The target is a bacterial protein containing a STAS/SEC14 domain, and the binder is a nanobody, the single variable domain of a heavy-chain antibody. The site combines a strand rich in nonpolar side chains, helices on either side of it in the sequence, and nearby loops. Nothing here has been tested at the bench: the structures and all effects on binding are a model's predictions.

The target sequence is: MGITYTFEQGFLWYRMSGHQNVEETRAGFEAAFQDPAFRPGLPVLIDARDTPGRRSASDLASLAAFFGAHRHVLGRRFALLISEKNPSPGKYSRVLVPQSDRYKVRFFVFYEPEAAIEWLTSPEATD

The starting nanobody is: EVQLVESGGGVVQPGGSLRLSCVASRITISDNYMAWYRQTPGNQRDWLATILPNGNSFYADSVKGRFTVSRDNAKNTVYLQMNSLRPEDTALYYCRDHYDGYWGQGTLVTVSS

In silico complex, binder last:
Amino acid sequence: MGITYTFEQGFLWYRMSGHQNVEETRAGFEAAFQDPAFRPGLPVLIDARDTPGRRSASDLASLAAFFGAHRHVLGRRFALLISEKNPSPGKYSRVLVPQSDRYKVRFFVFYEPEAAIEWLTSPEATD
Amino acid sequence: EVQLVESGGGVVQPGGSLRLSCVASRITISDNYMAWYRQTPGNQRDWLATILPNGNSFYADSVKGRFTVSRDNAKNTVYLQMNSLRPEDTALYYCRDHYDGYWGQGTLVTVSS
């Protein structure tokens, strides 16, 4: 149970399982920053498929604030990967995606890892 | 209730083209991101293409260069232009909204001589 991470070709993959409170969540994400293999500027895949999908709107906003505050350490693209069985998938998009302009980053929610990875590793298009 | 209605499927010969449409109701596609999937019997649905709210699109390797996703916001419609079709493209094609994760009913594409 918890948060683990791997450094992929061109992105950082966090894997979440079970339930975490806010402090456990922050500590789990911050662990990667201290790893000797960490490099700044990596886009991030947050794989939450093995979690219950019951985060409140407040918890999701806190997630956005955390990654937004670290956009100069991490990259500017953050993909949240959720289960097909998530009971409230629209809430994740409605809370996270609008935070993109607030923090000058991009948040998107995905169901398929291939789509998330393709987006994270493709060239950034201009707006 | 959100409804997604796919159309434009049919029978086409190898090398041919089709354009699929997905008309959405009760959501605004310009504020959402929409995706296309396909399914063959006995298999899971495979992701093909996604179009983001800003118009950027990206594709699975199996269809890159042959398929193009686009949208018409005035008609609340997403399109999949399929060129250079192959027999292995034969499948039931679905659109999906990422907002609530709803699926359309699917439209059948058959590529055969």

Residues are numbered sequentially along each chain, without an antibody numbering scheme. On the target, one helical stretch presents G90, S93, R94 and V97. The strand carries F108, V109 and F110 and leads into a loop bearing Y111 and E112. The following helix contributes E114, A115, E118 and W119, while another loop supplies E84.

The nanobody meets this surface with its framework and all three complementarity-determining regions (CDRs). Y33 of CDR1 lies against the strand, and L52, P53 and F58 of CDR2 cover its phenylalanines and the helix beyond. CDR3 faces the target's E84, Y111 and the stretch around R94, while framework residues Y37, W47, D61 and K64 lie along the acidic region from E112 to E118. Each variant makes a single swap in the nanobody and is compared with the best design so far.

R96Y, in CDR3, scores far below the starting design. The arginine forms a salt bridge with the target's E84 and rests against Y111. Tyrosine could plausibly lie against another ring, but it has no positive charge to offer the glutamate. The variant yields no reliable model of the complex, so the lost charge pair is a likely explanation and no more.

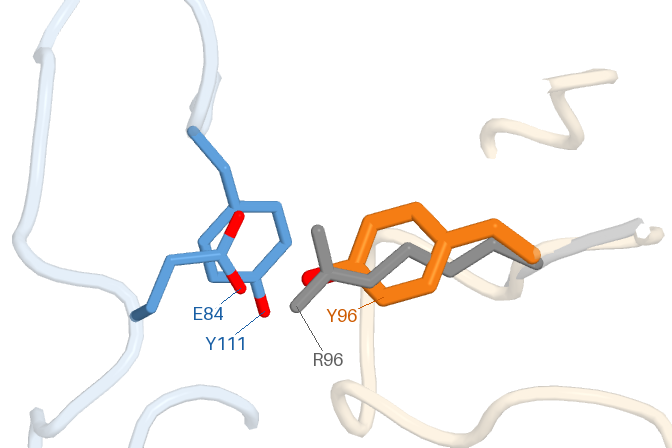
R96Y is shown near the target's E84 and Y111, with the variant laid onto the earlier design's pose, the old side chain in gray, the new one in orange and target residues in blue. In every panel, a dashed line is a polar contact in that particular model; the description keeps to bonds found in a majority of the models.

With F58G in CDR2, the nanobody is predicted to bind much more weakly. The phenylalanine sits among the target's F110, A115, E118 and W119, covering a largely nonpolar patch where strand and helix meet. Glycine has no side chain to put there and also makes the backbone more flexible. Either could contribute, although the variant's placement is too uncertain to tell.

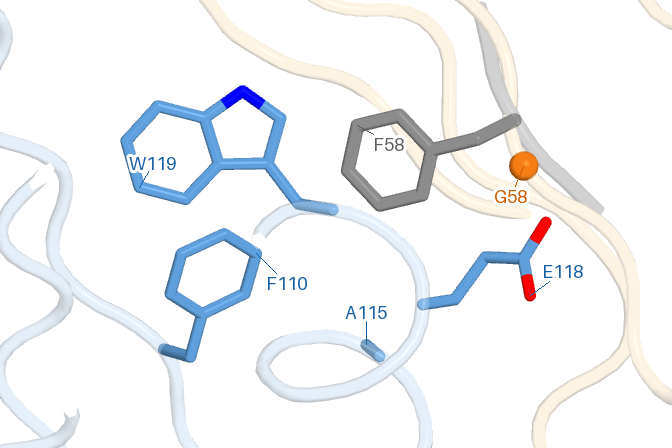
F58G is shown with the target's F110, A115, E118 and W119.

The CDR3 swap Y99F scores about level with the starting design. Tyrosine lies against the target's S93 and R94 and shares a backbone-to-backbone hydrogen bond with G90. Phenylalanine preserves all of this and also rests on G90. Since the hydrogen bond comes from the main chain, the hydroxyl appears to be dispensable. With no gain, the tyrosine stays.

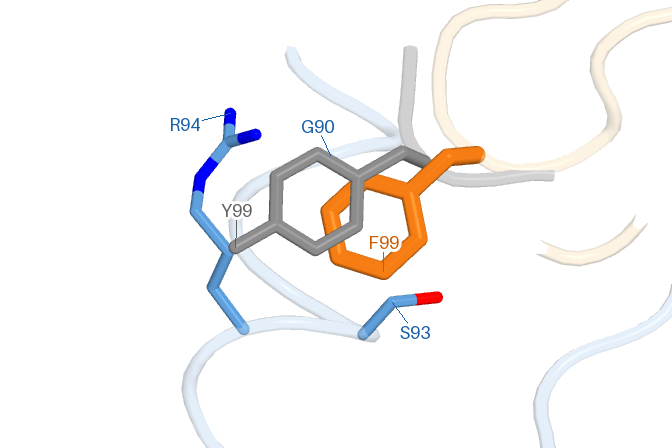
Y99F is shown with the target's G90, S93 and R94.

F58R falls far below the starting design, and no dependable pose emerges. An arginine might seem a good partner for the target's E118, but the phenylalanine it replaces also contacts F110, A115 and W119, and a charged group is costly to bury among such neighbours. The nanobody's K64 already pairs with E118, so nonpolar coverage is probably the more useful role for position 58.

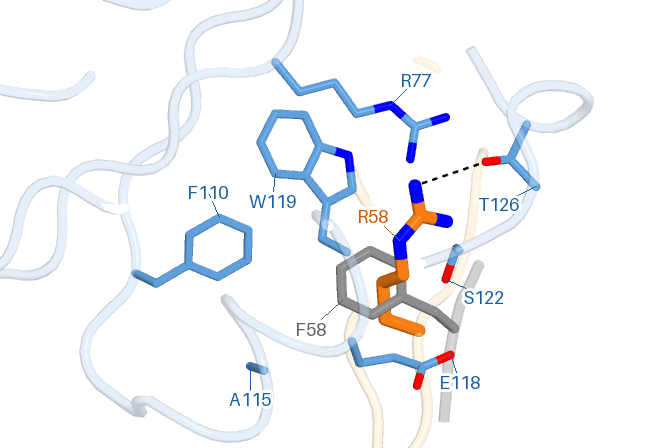
F58R is shown with the target's F110, A115, E118 and W119 and the surrounding R77, S122 and T126.

In CDR1, Y33T leaves predicted binding essentially unchanged. The tyrosine lies on the target's F108 and V109 and makes hydrogen bonds to S93 and the backbone of V109, whereas the short threonine only grazes F108. The contacts do not explain why so much can be given up at no apparent cost. They do show that a well-connected residue need not be an essential one.

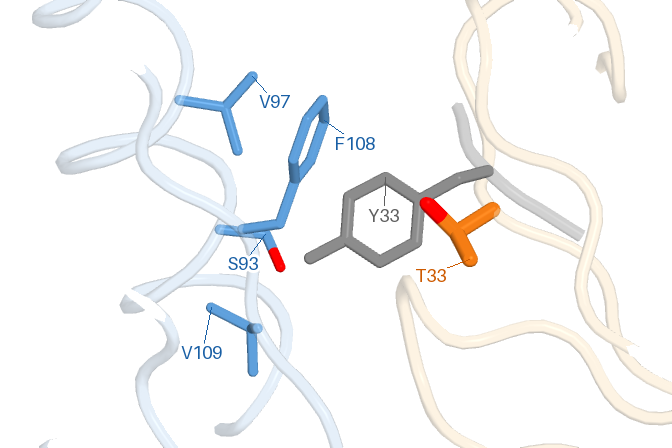
Y33T is shown with the target's S93, V97, F108 and V109.

Y99R is predicted to bind more weakly than the starting design. It removes the ring that lies against the target's S93 and R94 and introduces a positive charge near that arginine. The model cannot place this variant with confidence, but lost packing and like-charge repulsion would both fit with the tolerance of neutral, aromatic phenylalanine at the same position.

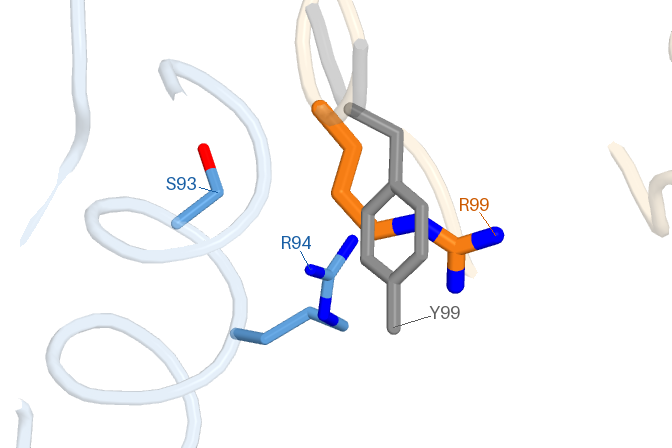
Y99R is shown with the target's S93 and R94.

F58Y also scores below the starting design, though by less than glycine or arginine does, and again the pose is uncertain. Tyrosine retains the ring that sits among the target's F110, A115, E118 and W119 and adds only a hydroxyl, which may lack room or a partner to replace the water it sheds. Together, the swaps at position 58 suggest a close fit for a ring with no polar group.

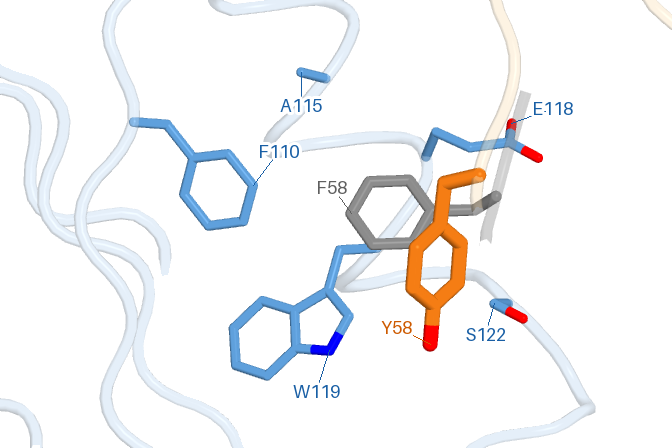
F58Y is shown with the target's F110, A115, E118, W119 and S122.

H98N, in CDR3, scores above the starting design. Histidine rests on the target's Y111 and hydrogen-bonds to it through its own backbone, while the smaller asparagine only brushes S93, V109 and Y111. Next door, the nanobody's Y99 exchanges its backbone hydrogen bond with G90 for one with S93. Position 98 itself makes lighter contact, so the gain may come from letting the loop settle differently against the helix. H98N is carried forward as the best design so far.

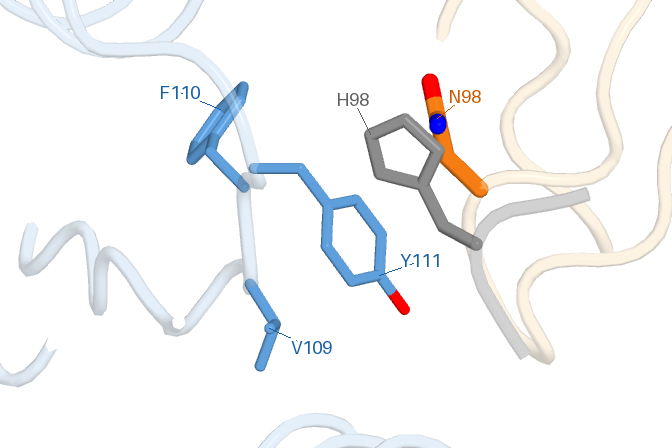
H98N is shown with the target's V109, F110 and Y111.

On this new background, N98D is predicted to bind far more weakly. Aspartate lies against the target's Y111 more fully than asparagine does, but contacts with E112 disappear: the nanobody's Y37 loses its hydrogen bond and packing there, and R96 loses a salt bridge it makes to E112 in the H98N design. The two side chains are nearly the same shape, which points to charge. An acid may disturb this region, where the target already has E84 and E112.

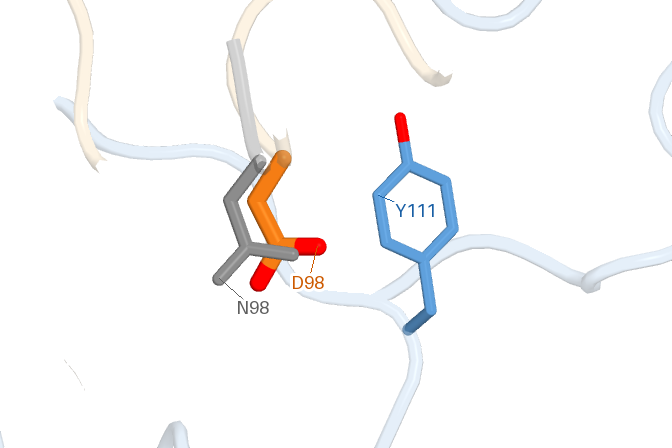
N98D is shown with the target's Y111.

Y99F, now in the presence of H98N, again makes no appreciable difference to the score. In this setting tyrosine lies against the target's R94 and V97, with its backbone bonded to S93. Phenylalanine keeps those interactions and adds some packing on S93. The hydroxyl seems unimportant in either arrangement of the loop, and the design retains Y99.

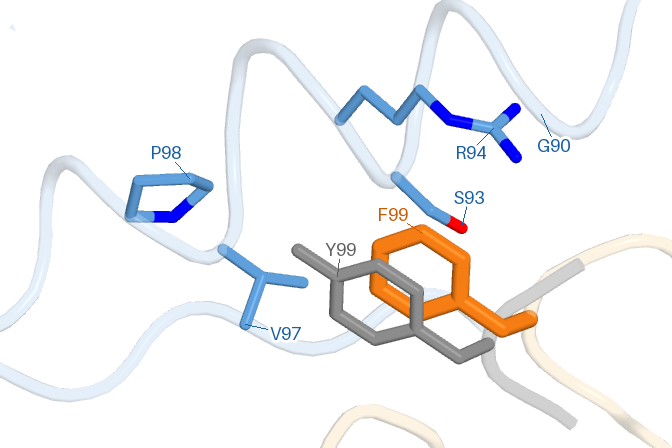
Y99F is shown with the target's G90, S93, R94, V97 and P98.

The CDR3 swap D100S drops the score far below that of the best design so far. Aspartate forms a salt bridge with the target's R94, which the short, neutral serine cannot reproduce. No trustworthy pose is obtained for the variant, but the size of the drop suggests that this charge pair helps hold CDR3 on the helix.

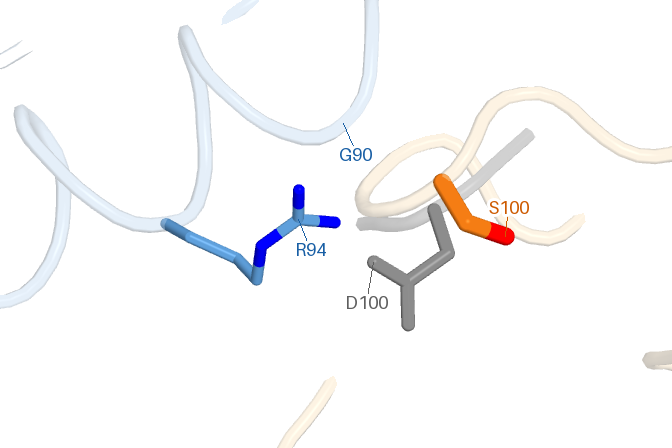
D100S is shown with the target's G90 and R94.

D100E is predicted to bind more tightly than the best design so far. Glutamate keeps the salt bridge to the target's R94 with a side chain one methylene longer, and the extra reach may let the charges meet with less strain. Elsewhere, the nanobody's R96 gives up its salt bridge to E112, so that pairing appears optional. The swap is kept, making H98N/D100E the best design so far.

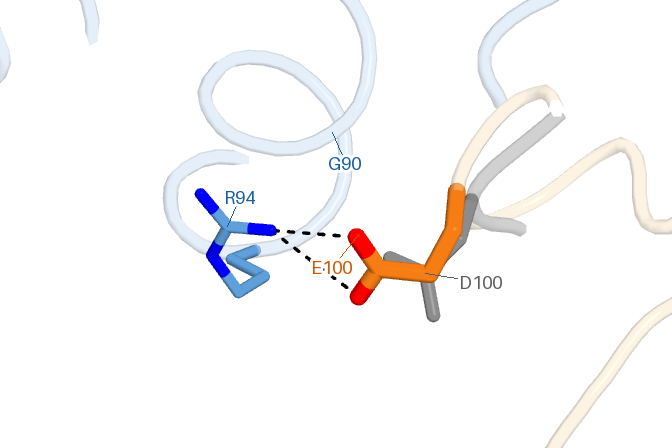
D100E is shown with the target's G90 and R94.

Against that design, N98E scores much lower. Asparagine by now rests on the target's Y111, whereas glutamate makes only glancing contact with Y111 and S93. The hydrogen bond from the nanobody's Y37 to E112 is also lost. As with aspartate, a negative charge seems poorly accommodated in this version of the interface.

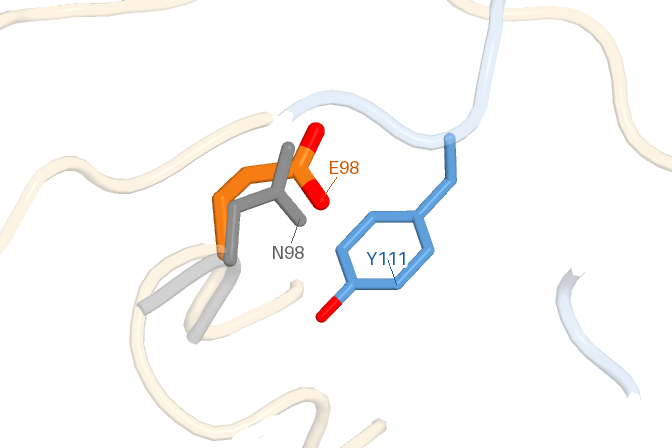
N98E is shown with the target's Y111.

N98D, made on the same H98N/D100E design, is once more predicted to bind much more weakly. Aspartate just skims the target's S93 and Y111, and the Y37 hydrogen bond to E112 is again absent. New contacts form near the target's C-terminus, where the nanobody's N56 bonds to the backbone of T126 and F58 touches A125, but these peripheral additions evidently do not compensate.

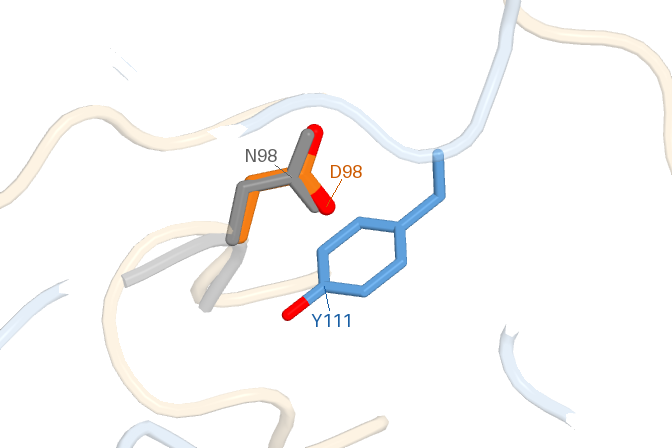
N98D is shown beside the target's Y111.

Y33Q, in CDR1, scores above the best design so far. Glutamine gives up the tyrosine's packing on the target's F108 and V109 but keeps the hydrogen bond to the V109 backbone. The nanobody's L52 also regains a contact with W119 that it had in the starting design. A slim, flexible amide may satisfy the strand while leaving CDR2 more room to settle. This fits the earlier threonine result, in which neither the ring nor the bond is retained and the score holds steady. The best design so far becomes Y33Q/H98N/D100E.

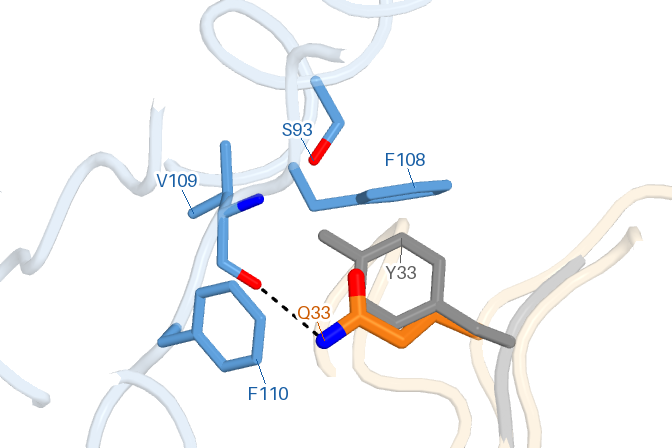
Y33Q is shown with the target's S93, F108, V109 and F110.

With R96F, predicted binding is far weaker. Phenylalanine still lies against the target's Y111, as arginine does, but the salt bridge to E84 is gone, along with the hydrogen bond from the nanobody's Y37 to E112. Both aromatic replacements at position 96 thus fare badly, which suggests that contact with Y111 cannot substitute for a positive charge among these glutamates.

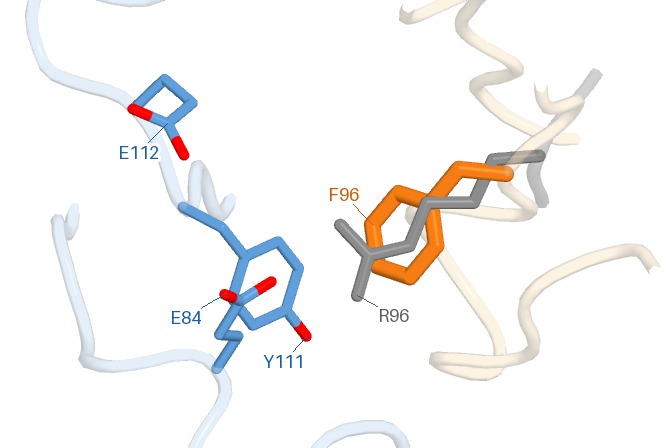
R96F is shown with the target's E84, Y111 and E112.

N98E, made with Y33Q in place, scores about the same as the best design so far and is not adopted. Glutamate now rests on the target's Y111 just as asparagine does, although Y37 still loses its hydrogen bond to E112. The loss of that bond therefore cannot by itself account for the earlier drops. Y33Q is the only sequence difference from the previous N98E variant, so the cost of an acid here appears to depend on its surroundings, in a way the contacts do not fully explain.

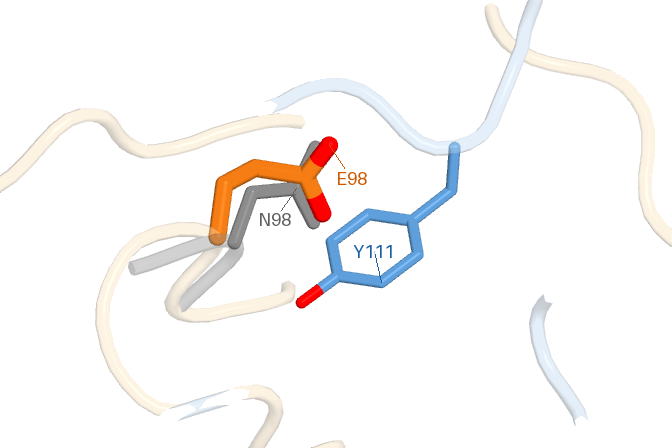
N98E is shown beside the target's Y111 in the design carrying Y33Q.

The best design overall is Y33Q/H98N/D100E, which scores far above the starting nanobody and has a confidently predicted interface.

Its sequence is: EVQLVESGGGVVQPGGSLRLSCVASRITISDNQMAWYRQTPGNQRDWLATILPNGNSFYADSVKGRFTVSRDNAKNTVYLQMNSLRPEDTALYYCRDNYEGYWGQGTLVTVSS

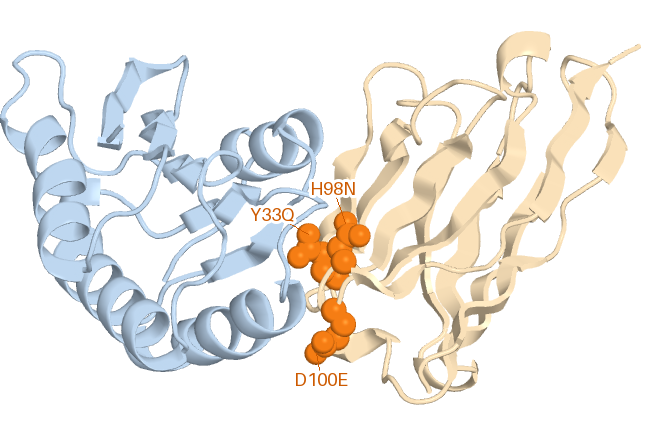
The whole final complex is shown with the target in pale blue, the nanobody in pale orange and the side chains that differ from the start as orange spheres.

For this target, the predictions favor a nonpolar ring supported by complementary charges. Nanobody position 58 prefers phenylalanine against the target's F110, A115, E118 and W119. Position 96 calls for arginine to pair with E84, and position 100 for an acid to pair with R94, with glutamate ahead of aspartate. Either tyrosine or phenylalanine serves at 99, beside S93, R94 and V97. Neutral amides do best at the other positions varied: glutamine at 33, reaching the V109 backbone, and asparagine at 98, against Y111. The nanobody's Y37, W47, L52, P53 and K64 complete the modelled interface, but they are never swapped, so their importance is untested.

The predictions disfavor removing the ring at 58 or adding polarity there, exchanging R96 for an aromatic residue, placing arginine at 99 near the target's R94, and giving up the negative charge at 100. An acid at 98 is also best avoided, since it is strongly penalized in the designs with Y33, and glutamate merely breaks even alongside Q33.